# Nanobody substitutions against the S1-like domain of EIF1AD

The target is the S1-like domain of the probable RNA-binding protein EIF1AD from chicken (Gallus gallus): VLEEHVVPAPQQRIVRVLGSPGNNLHEVETADGSRFLASMPPRFRHHVWIKRGDFLLVDPIEEGAKVKAEMALVLLRPH

The starting binder is a nanobody (VHH): QLQLVESGGGLVQPGGSLRLSCEASGFTSPPKLMYWYRQAPGKQRELVAFIFGVDTTYYADSVKGRFTISRDNAKNTVYLQMNSLRPEDTAIYYCVTDGKVGGKTYTYWGKGTPVTVSS

Modelled complex:
């Protein structure tokens, strides 16, 4: 799921990881400072380590109350 | 109205340099994250670089060491300094960020500034 060439889909957003409350969820922050939970789909579980300060591409979830996005790709660490 | 406007693109020979600018207007406060995407004809759009805050940056492996992203929050502007340009850097370059309107977050794209690297 990590790629050298990141090809975002039109709906995808880059977010920063703020932390994890558990249950395959991560709190994330968008460019406008909005904070919400992003779910980790099964393909990431046990395969990818995500920590505070990492950046992700996410797919927005319109009907979610607290969980407003699903992880699509983990970006490499900021330089 | 929230708006991003890119400038600075053009035609340049391989090995040359260009500096792209992206001015953001209508945002209540400067976005924390600003990013550059590019899209070559017939290719998928790809992430080039982003800057978070004033000092946290990311570069695609294909541009690392050649491109530098920076920002001037007083002017609400993000820059992409492109050095040692190669023909494969030819693309339309887009400035992108997110903004919140009516409680919903939307992604805003500039119109794009074309860059052609050709001898």
């Amino acid at each position: 799921v990590l790629e050298e060439h990141v090809v975002p889909a039109p709906q995808q957003r880059i977010v920063r990881v703020l932390g994890s409350p558990g249950n395959n969820l991560h709190e994330v922050e968008t460019a406008d400072g909005s904070r919400f939970l992003a779910s980790m789909p099964p393909r990431f579980r046990h395969h990818v380590w995500i920590k505070r300060g990492d950046f992700l591409l996410v797919d927005p979830i319109e009907e979610g109350a607290k969980v407003k996005a699903e992880m699509a790709l983990v970006l490499l660490r900021p330089h | 109205q929230l708006q991003l406007v890119e400038s600075g693109g053009g035609l340049v020979q391989p090995g040359g340099s260009l500096r792209l600018s992206c001015e953001a207007s209508g945002f209540t406060s400067p976005p924390k994250l600003m990013y550059w995407y590019r899209q070559a004809p017939g290719k998928q759009r790809e992430l080039v670089a982003f800057i978070f805050g004033v000092d946290t940056t990311y570069y695609a492996d294909s541009v690392k060491g050649r491109f530098t992203i920076s920002r001037d929050n007083a002017k609400n502007t993000v820059y992409l300094q492109m050095n040692s340009l190669r023909p494969e850097d030819t693309a339309i370059y887009y400035c992108v960020t997110d903004g919140k309107v009516g409680g919903k977050t939307y992604t805003y794209w500039g119109k794009g500034t074309p860059v052609t690297v050709s001898s």

Numbering is sequential along each chain and follows no antibody scheme. All structures and binding changes described here are predictions of a computational model, not experimental observations.

The site on the target spans an N-terminal loop (E3 to P8), strand residues including R13, I14, R16, E29 and F55, and loops carrying A31, D32, L75 and L76. The nanobody framework lies along the N-terminal loop, with a backbone hydrogen bond between binder L47 and target V6.

Binder L33, Y35, L47 and F50 surround target I14, while binder F50, F52 and T56 cover target F55. Beside this hydrophobic patch, binder K32 forms a salt bridge with target E29, and binder D98 forms one with target R13. Every substitution below is in the binder.

## Round 1: T107->D

With T107->D in CDR3, the nanobody is predicted to bind worse than the starting design. The threonine only grazes target R13. An aspartate could in principle pair with that arginine, but the variant has no reliable pose, so contacts cannot explain the loss.

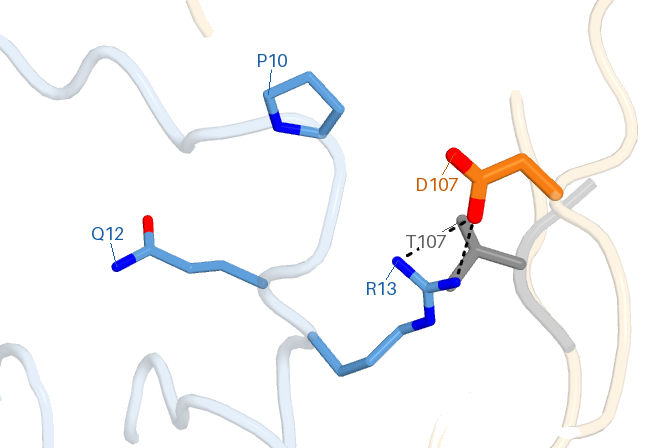
T107->D beside target P10, Q12 and R13, with the old side chain in gray, the new one in orange and target residues in blue. Each close-up shows one of several predicted models, with close polar atoms joined by dashes; the description keeps to bonds found in a majority of the models.

## Round 2: L33->V, Y58->I, G99->K and T105->W

Together, L33->V, Y58->I, G99->K and T105->W leave predicted affinity about the same. The shorter V33 keeps target A31 but loses target I14, while I58 adds target F55 and P78 to the tyrosine's contact with target L76. W105 reaches target T30 but gives up a hydrogen bond to target D32, and K99 finds no lasting partner.

The pose shifts, and binder K32 loses its salt bridge. Gains and losses may cancel, and the set is not kept.

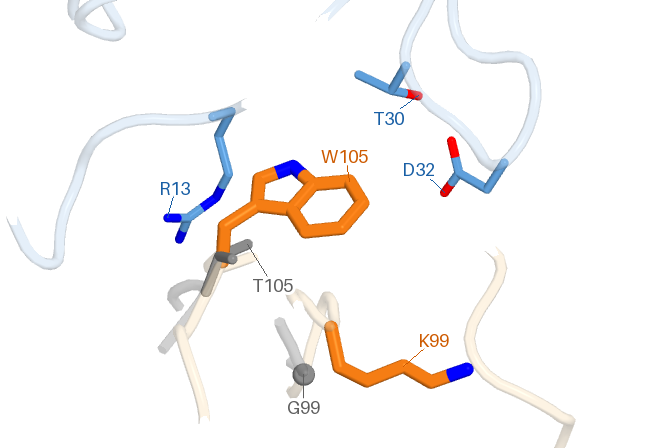
T105->W and G99->K with target R13, T30 and D32, the old binder overlaid on the new pose.

## Round 3: Y35->D

Y35->D in CDR1 is level with the starting design by the score. The tyrosine rests against target I14, which the short aspartate hardly reaches. Elsewhere, binder R45 gains a hydrogen bond to the backbone of target A9, while binder E46 and T105 lose theirs to target H5 and R13. The ring appears dispensable, but the starting design stays in place.

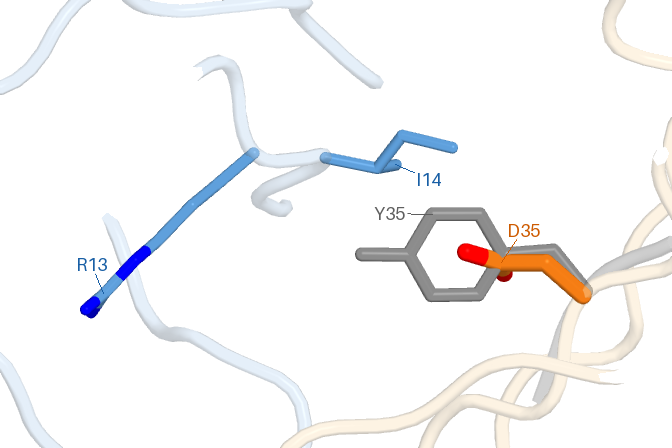
Y35->D with target R13 and I14.

## Round 4: F52->Y, G99->S, K100->R and T107->S

Predicted affinity hardly moves with F52->Y, G99->S, K100->R and T107->S. Beforehand, F52 lies against target R16 and F55, K100 meets target D32, and the other two positions make only glancing contact. The changes are chemically mild, which may explain the tie, but the new pose is too uncertain to check this. None is carried forward.

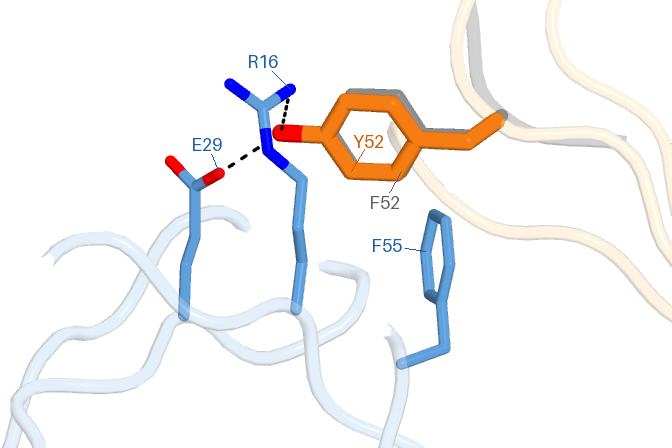
F52->Y with target R16, E29 and F55.

## Round 5: P31->I, F52->D, T57->F and Y59->W

The combination of P31->I, F52->D, T57->F and Y59->W is inferior by the score and is dropped. Of the original residues, only F52 has substantial contact with the target. Replacing its ring with a small charged group next to target F55 is a plausible cause. However, the variant cannot be placed with confidence, and any of the four substitutions could contribute.

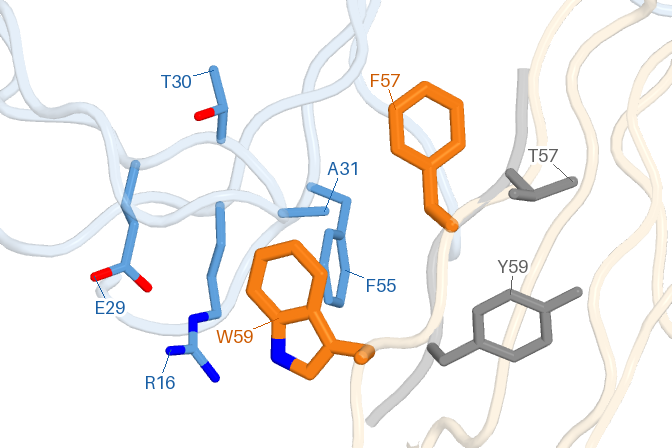
Y59->W and T57->F with target R16, E29, T30, A31 and F55, the old binder overlaid on the new pose.

## Round 6: L33->W, Y35->L, T56->Y and G99->K

Predicted affinity is lower with L33->W, Y35->L, T56->Y and G99->K. In the starting design, L33 and Y35 touch target I14, and T56 touches target F55. Large rings at binder positions 33 and 56 might crowd this patch, although there is no dependable pose to show it. The starting design remains the best design so far.

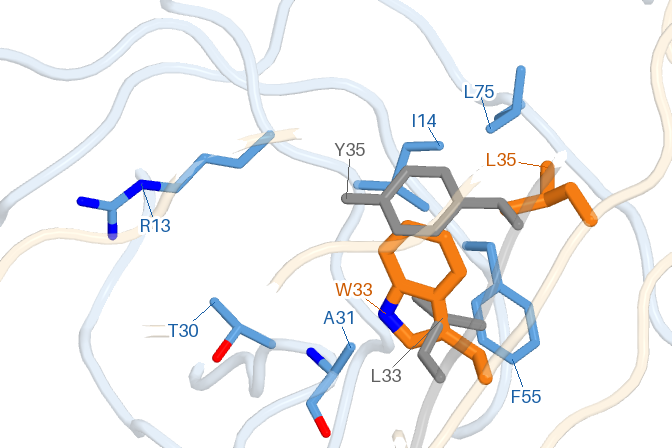
L33->W and Y35->L with target R13, I14, A31, F55 and L75.

## Round 7: F52->W

With F52->W alone in CDR2, the nanobody is predicted to bind better. The tryptophan keeps the phenylalanine's contacts with target R16 and F55 and extends to target V15, E29, T30 and A31. Its broad indole ring suits a surface made of both hydrophobic groups and the carbon stems of charged side chains.

Binder K32 loses its salt bridge to target E29 and its backbone hydrogen bond to target A31, and now sits near the like charge of target R16. The wider packing apparently outweighs these costs, and W52 is carried forward.

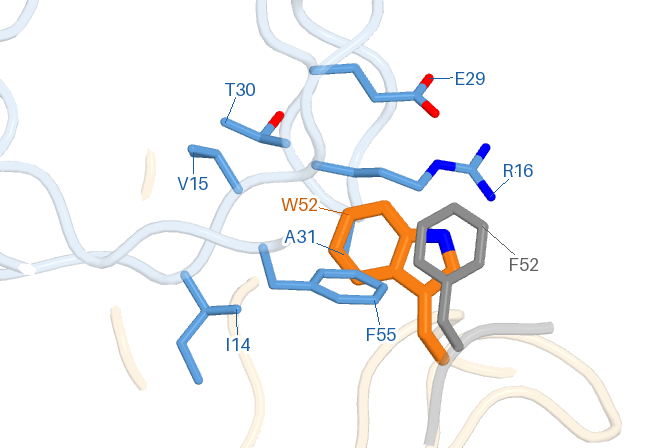
F52->W with target V15, R16, E29, T30, A31 and F55.

## Round 8: K32->N

K32->N in CDR1 ties with the W52 design by the score. The neutral asparagine removes the positive charge near target R16, stays against target A31 and adds a hydrogen bond to that residue's backbone. The tie suggests that the repulsion costs little, perhaps because a flexible lysine can turn toward solvent. K32 stays.

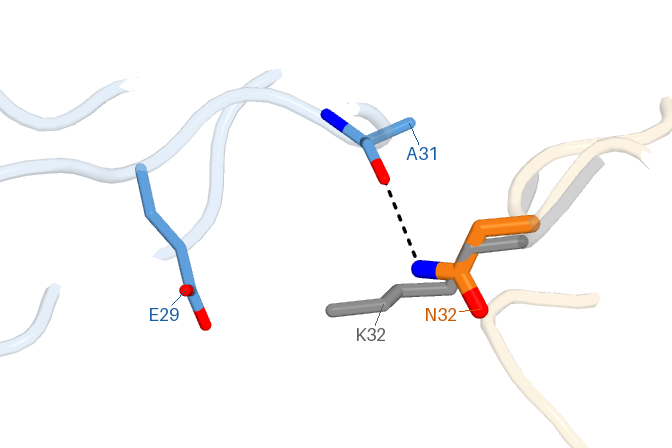
K32->N with target E29 and A31.

## Round 9: K32->N, G99->A, G102->D and K104->R

A variant carrying K32->N, G99->A, G102->D and K104->R is predicted to bind about as well as the best design so far. N32 touches target A31 as the lysine does. The three CDR3 positions have little or no contact beforehand and none that persists afterward, which fits the neutral result. Binder W52 loses contact with target E29, and the set is not adopted.

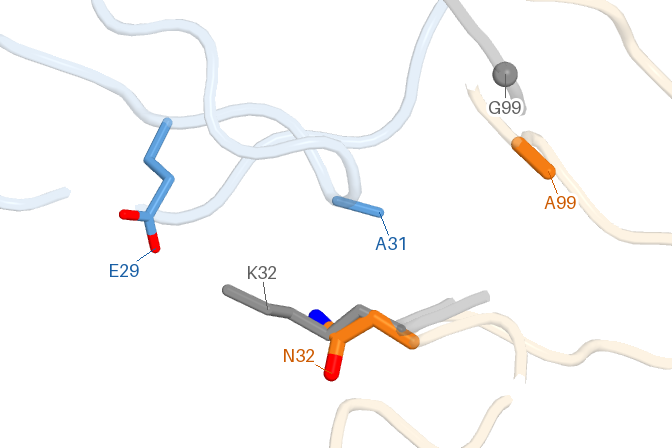
K32->N and G99->A with target E29 and A31.

## Round 10: S29->G, D98->Y, G99->A and T107->D

Predicted affinity is higher with S29->G, D98->Y, G99->A and T107->D, and all four are carried forward. In the W52 design, D98 only brushes target R13 and I14. Y98 lies against target R13, T30, A31 and D32 and hydrogen-bonds to the backbone of target I14 and A31. At binder position 107, a hydrogen bond to target R13 becomes a salt bridge. G29 and A99 add no contacts.

The same T107->D is unfavorable in round 1, where binder position 98 is still aspartate. One reading is that target R13 is better served by a ring and one acid than by two acids, but this round isolates no single substitution.

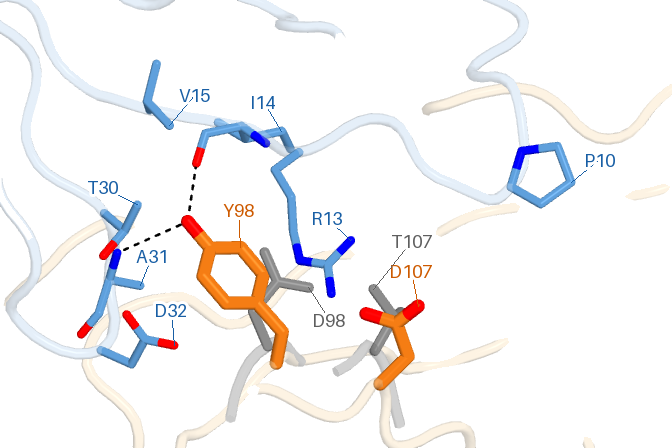
D98->Y and T107->D with target R13, I14, T30, A31 and D32.

## Round 11: K32->N, Y98->D, K104->R and D107->T

Applying K32->N, Y98->D, K104->R and D107->T leaves predicted affinity essentially unchanged. The tyrosine's network shrinks to a faint contact with target R13, and T107 trades the salt bridge for a hydrogen bond. R104, like the lysine, has no stable partner.

Binder N32 gains a hydrogen bond to the backbone of target A31, and binder T105 regains its hold on target R13. These gains may compensate, though the contacts do not fully explain the tie. The round 10 design is retained.

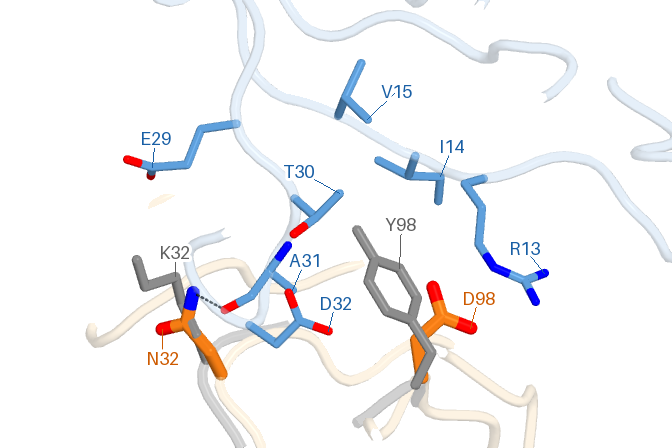
Y98->D and K32->N with target R13, I14, E29, A31 and D32.

## Round 12: K100->T

By the score, K100->T in CDR3 is neither superior nor inferior. The lysine leans on target D32 and hydrogen-bonds to target S34, whereas the threonine bonds to target D32 through both backbone and side chain. Binder Y98 and T105 each lose an interaction with that same aspartate. This looks like an even exchange, and K100 stays.

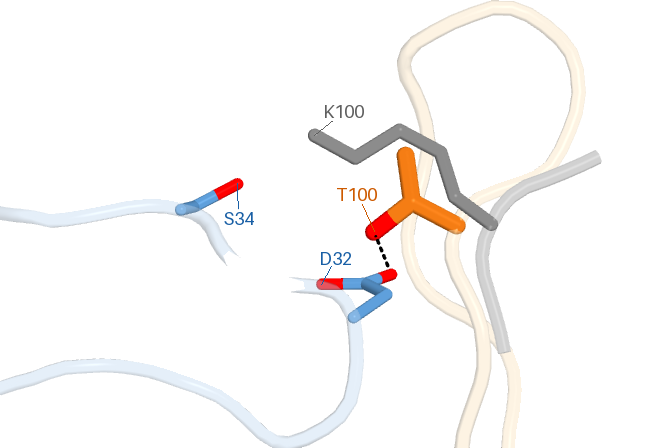
K100->T with target D32 and S34.

## Round 13: K32->N

K32->N, now made on the round 10 design, has no clear effect on predicted affinity. Either side chain rests against target A31. Binder K100 and T105 gain backbone hydrogen bonds to the target, while binder K64 and Y98 lose some packing. Position 32 does not appear to need its charge, but the substitution is not kept.

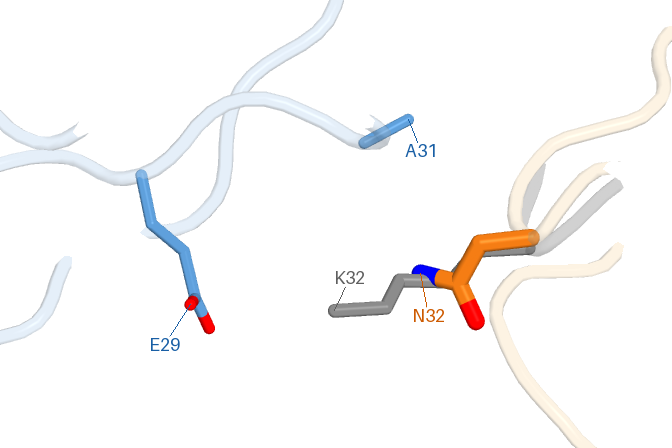
K32->N beside target E29 and A31.

## Round 14: Y98->D

With Y98->D alone, the nanobody is predicted to bind worse, so Y98 stays. The aspartate loses the ring's packing and hydrogen bonds and only skims target R13 and I14. Binder D107 also loses its salt bridge to target R13, and binder L47 comes away from target I14.

This isolates a contribution from Y98 when D107 is present. As in round 1, aspartates at both binder positions fare poorly, whereas D98 is tolerated alongside T107 in round 11. The two acids may repel each other or compete for the arginine.

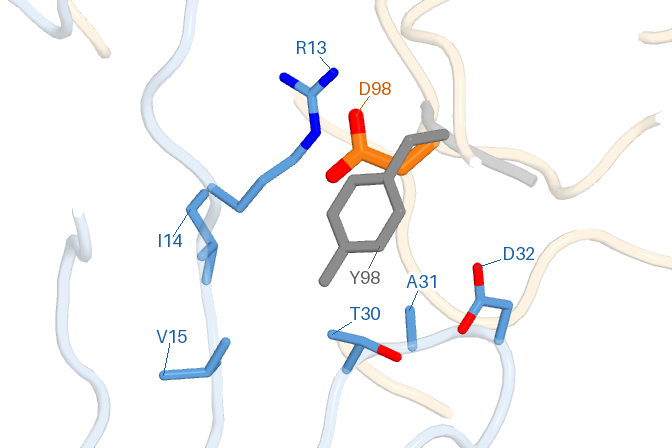
Y98->D with target R13, I14, T30, A31 and D32.

## Round 15: Y35->E

Y35->E is slightly superior by the score and joins the best design so far. Glutamate keeps the tyrosine's contact with target I14, probably because it is one methylene longer than the aspartate of round 3. However, binder L33 and L47 lose their packing against target I14, and binder L47 also leaves target P8. The contacts do not account for the small gain.

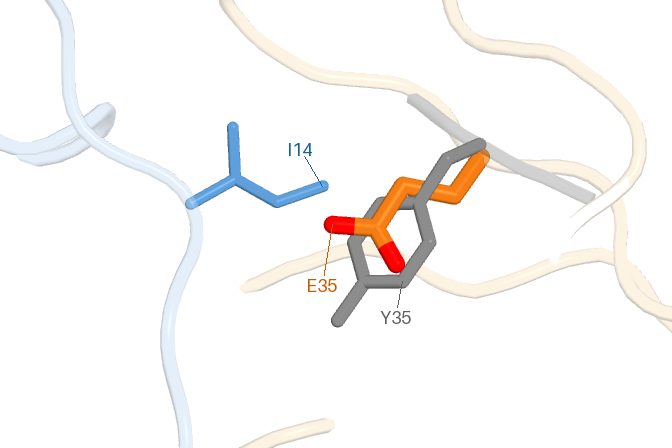
Y35->E with target I14.

## Round 16: W52->F

Predicted affinity is far lower after W52->F. The phenylalanine still meets target R16, E29 and F55 but falls short of target T30 and A31. Binder L33 and L47 return to target I14, and binder T56 picks up target R77, without making up the loss. Together with round 7, this suggests that the reach of the larger ring matters, and W52 is retained.

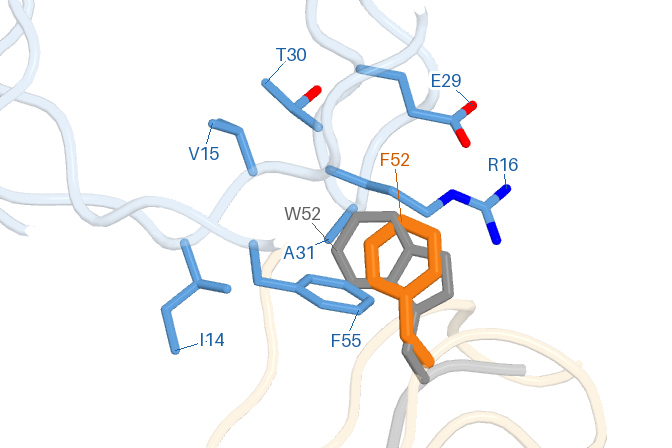
W52->F with target R16, E29, T30, A31 and F55.

## S29->G, Y35->E, F52->W, D98->Y, G99->A and T107->D combined

The best design overall is the one from round 15: QLQLVESGGGLVQPGGSLRLSCEASGFTGPPKLMEWYRQAPGKQRELVAFIWGVDTTYYADSVKGRFTISRDNAKNTVYLQMNSLRPEDTAIYYCVTYAKVGGKTYDYWGKGTPVTVSS

It is predicted to bind far better than the starting design, and its interface is modelled with moderate confidence. In this final model, binder Y98 keeps only its packing against target R13, and the salt bridge from binder D107 is not evident. The fuller network of round 10 is therefore uncertain.

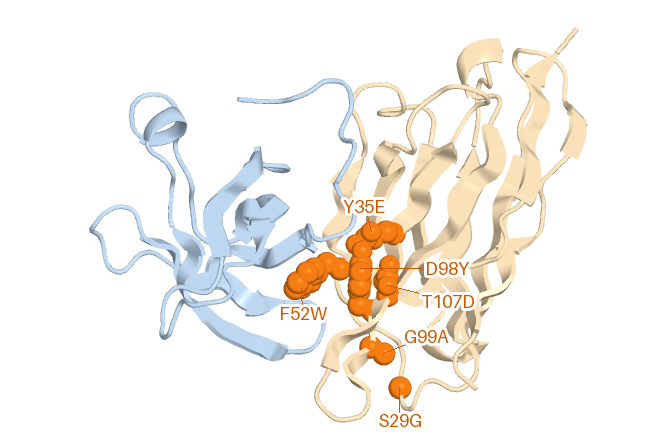
The whole final complex, with the target in pale blue, the binder in pale orange and side chains that differ from the start as orange spheres.

## What this target wants from a binder

The predictions most clearly favor tryptophan at binder position 52, spanning the target from R16 and F55 to T30 and A31. Phenylalanine is inferior there in both direct comparisons. They also favor tyrosine at binder position 98, against target R13, at least when binder position 107 is aspartate.

The rest of the modelled interface relies on residues kept from the start. Binder F50, T56 and Y58 cover the hydrophobic target residues I14, F55, L75 and L76, and framework residues Y37, Q44, E46 and L47 hold the target's N-terminal loop. Binder position 35 needs no ring and slightly favors glutamate. Position 32 accepts lysine or asparagine, and position 100 lysine or threonine.

The predictions argue against shrinking W52 and against placing aspartates at both binder positions 98 and 107. More tentatively, since they are tested only alongside other substitutions, an acid at binder position 52 and bulky rings at binder positions 33 and 56 are also disfavored.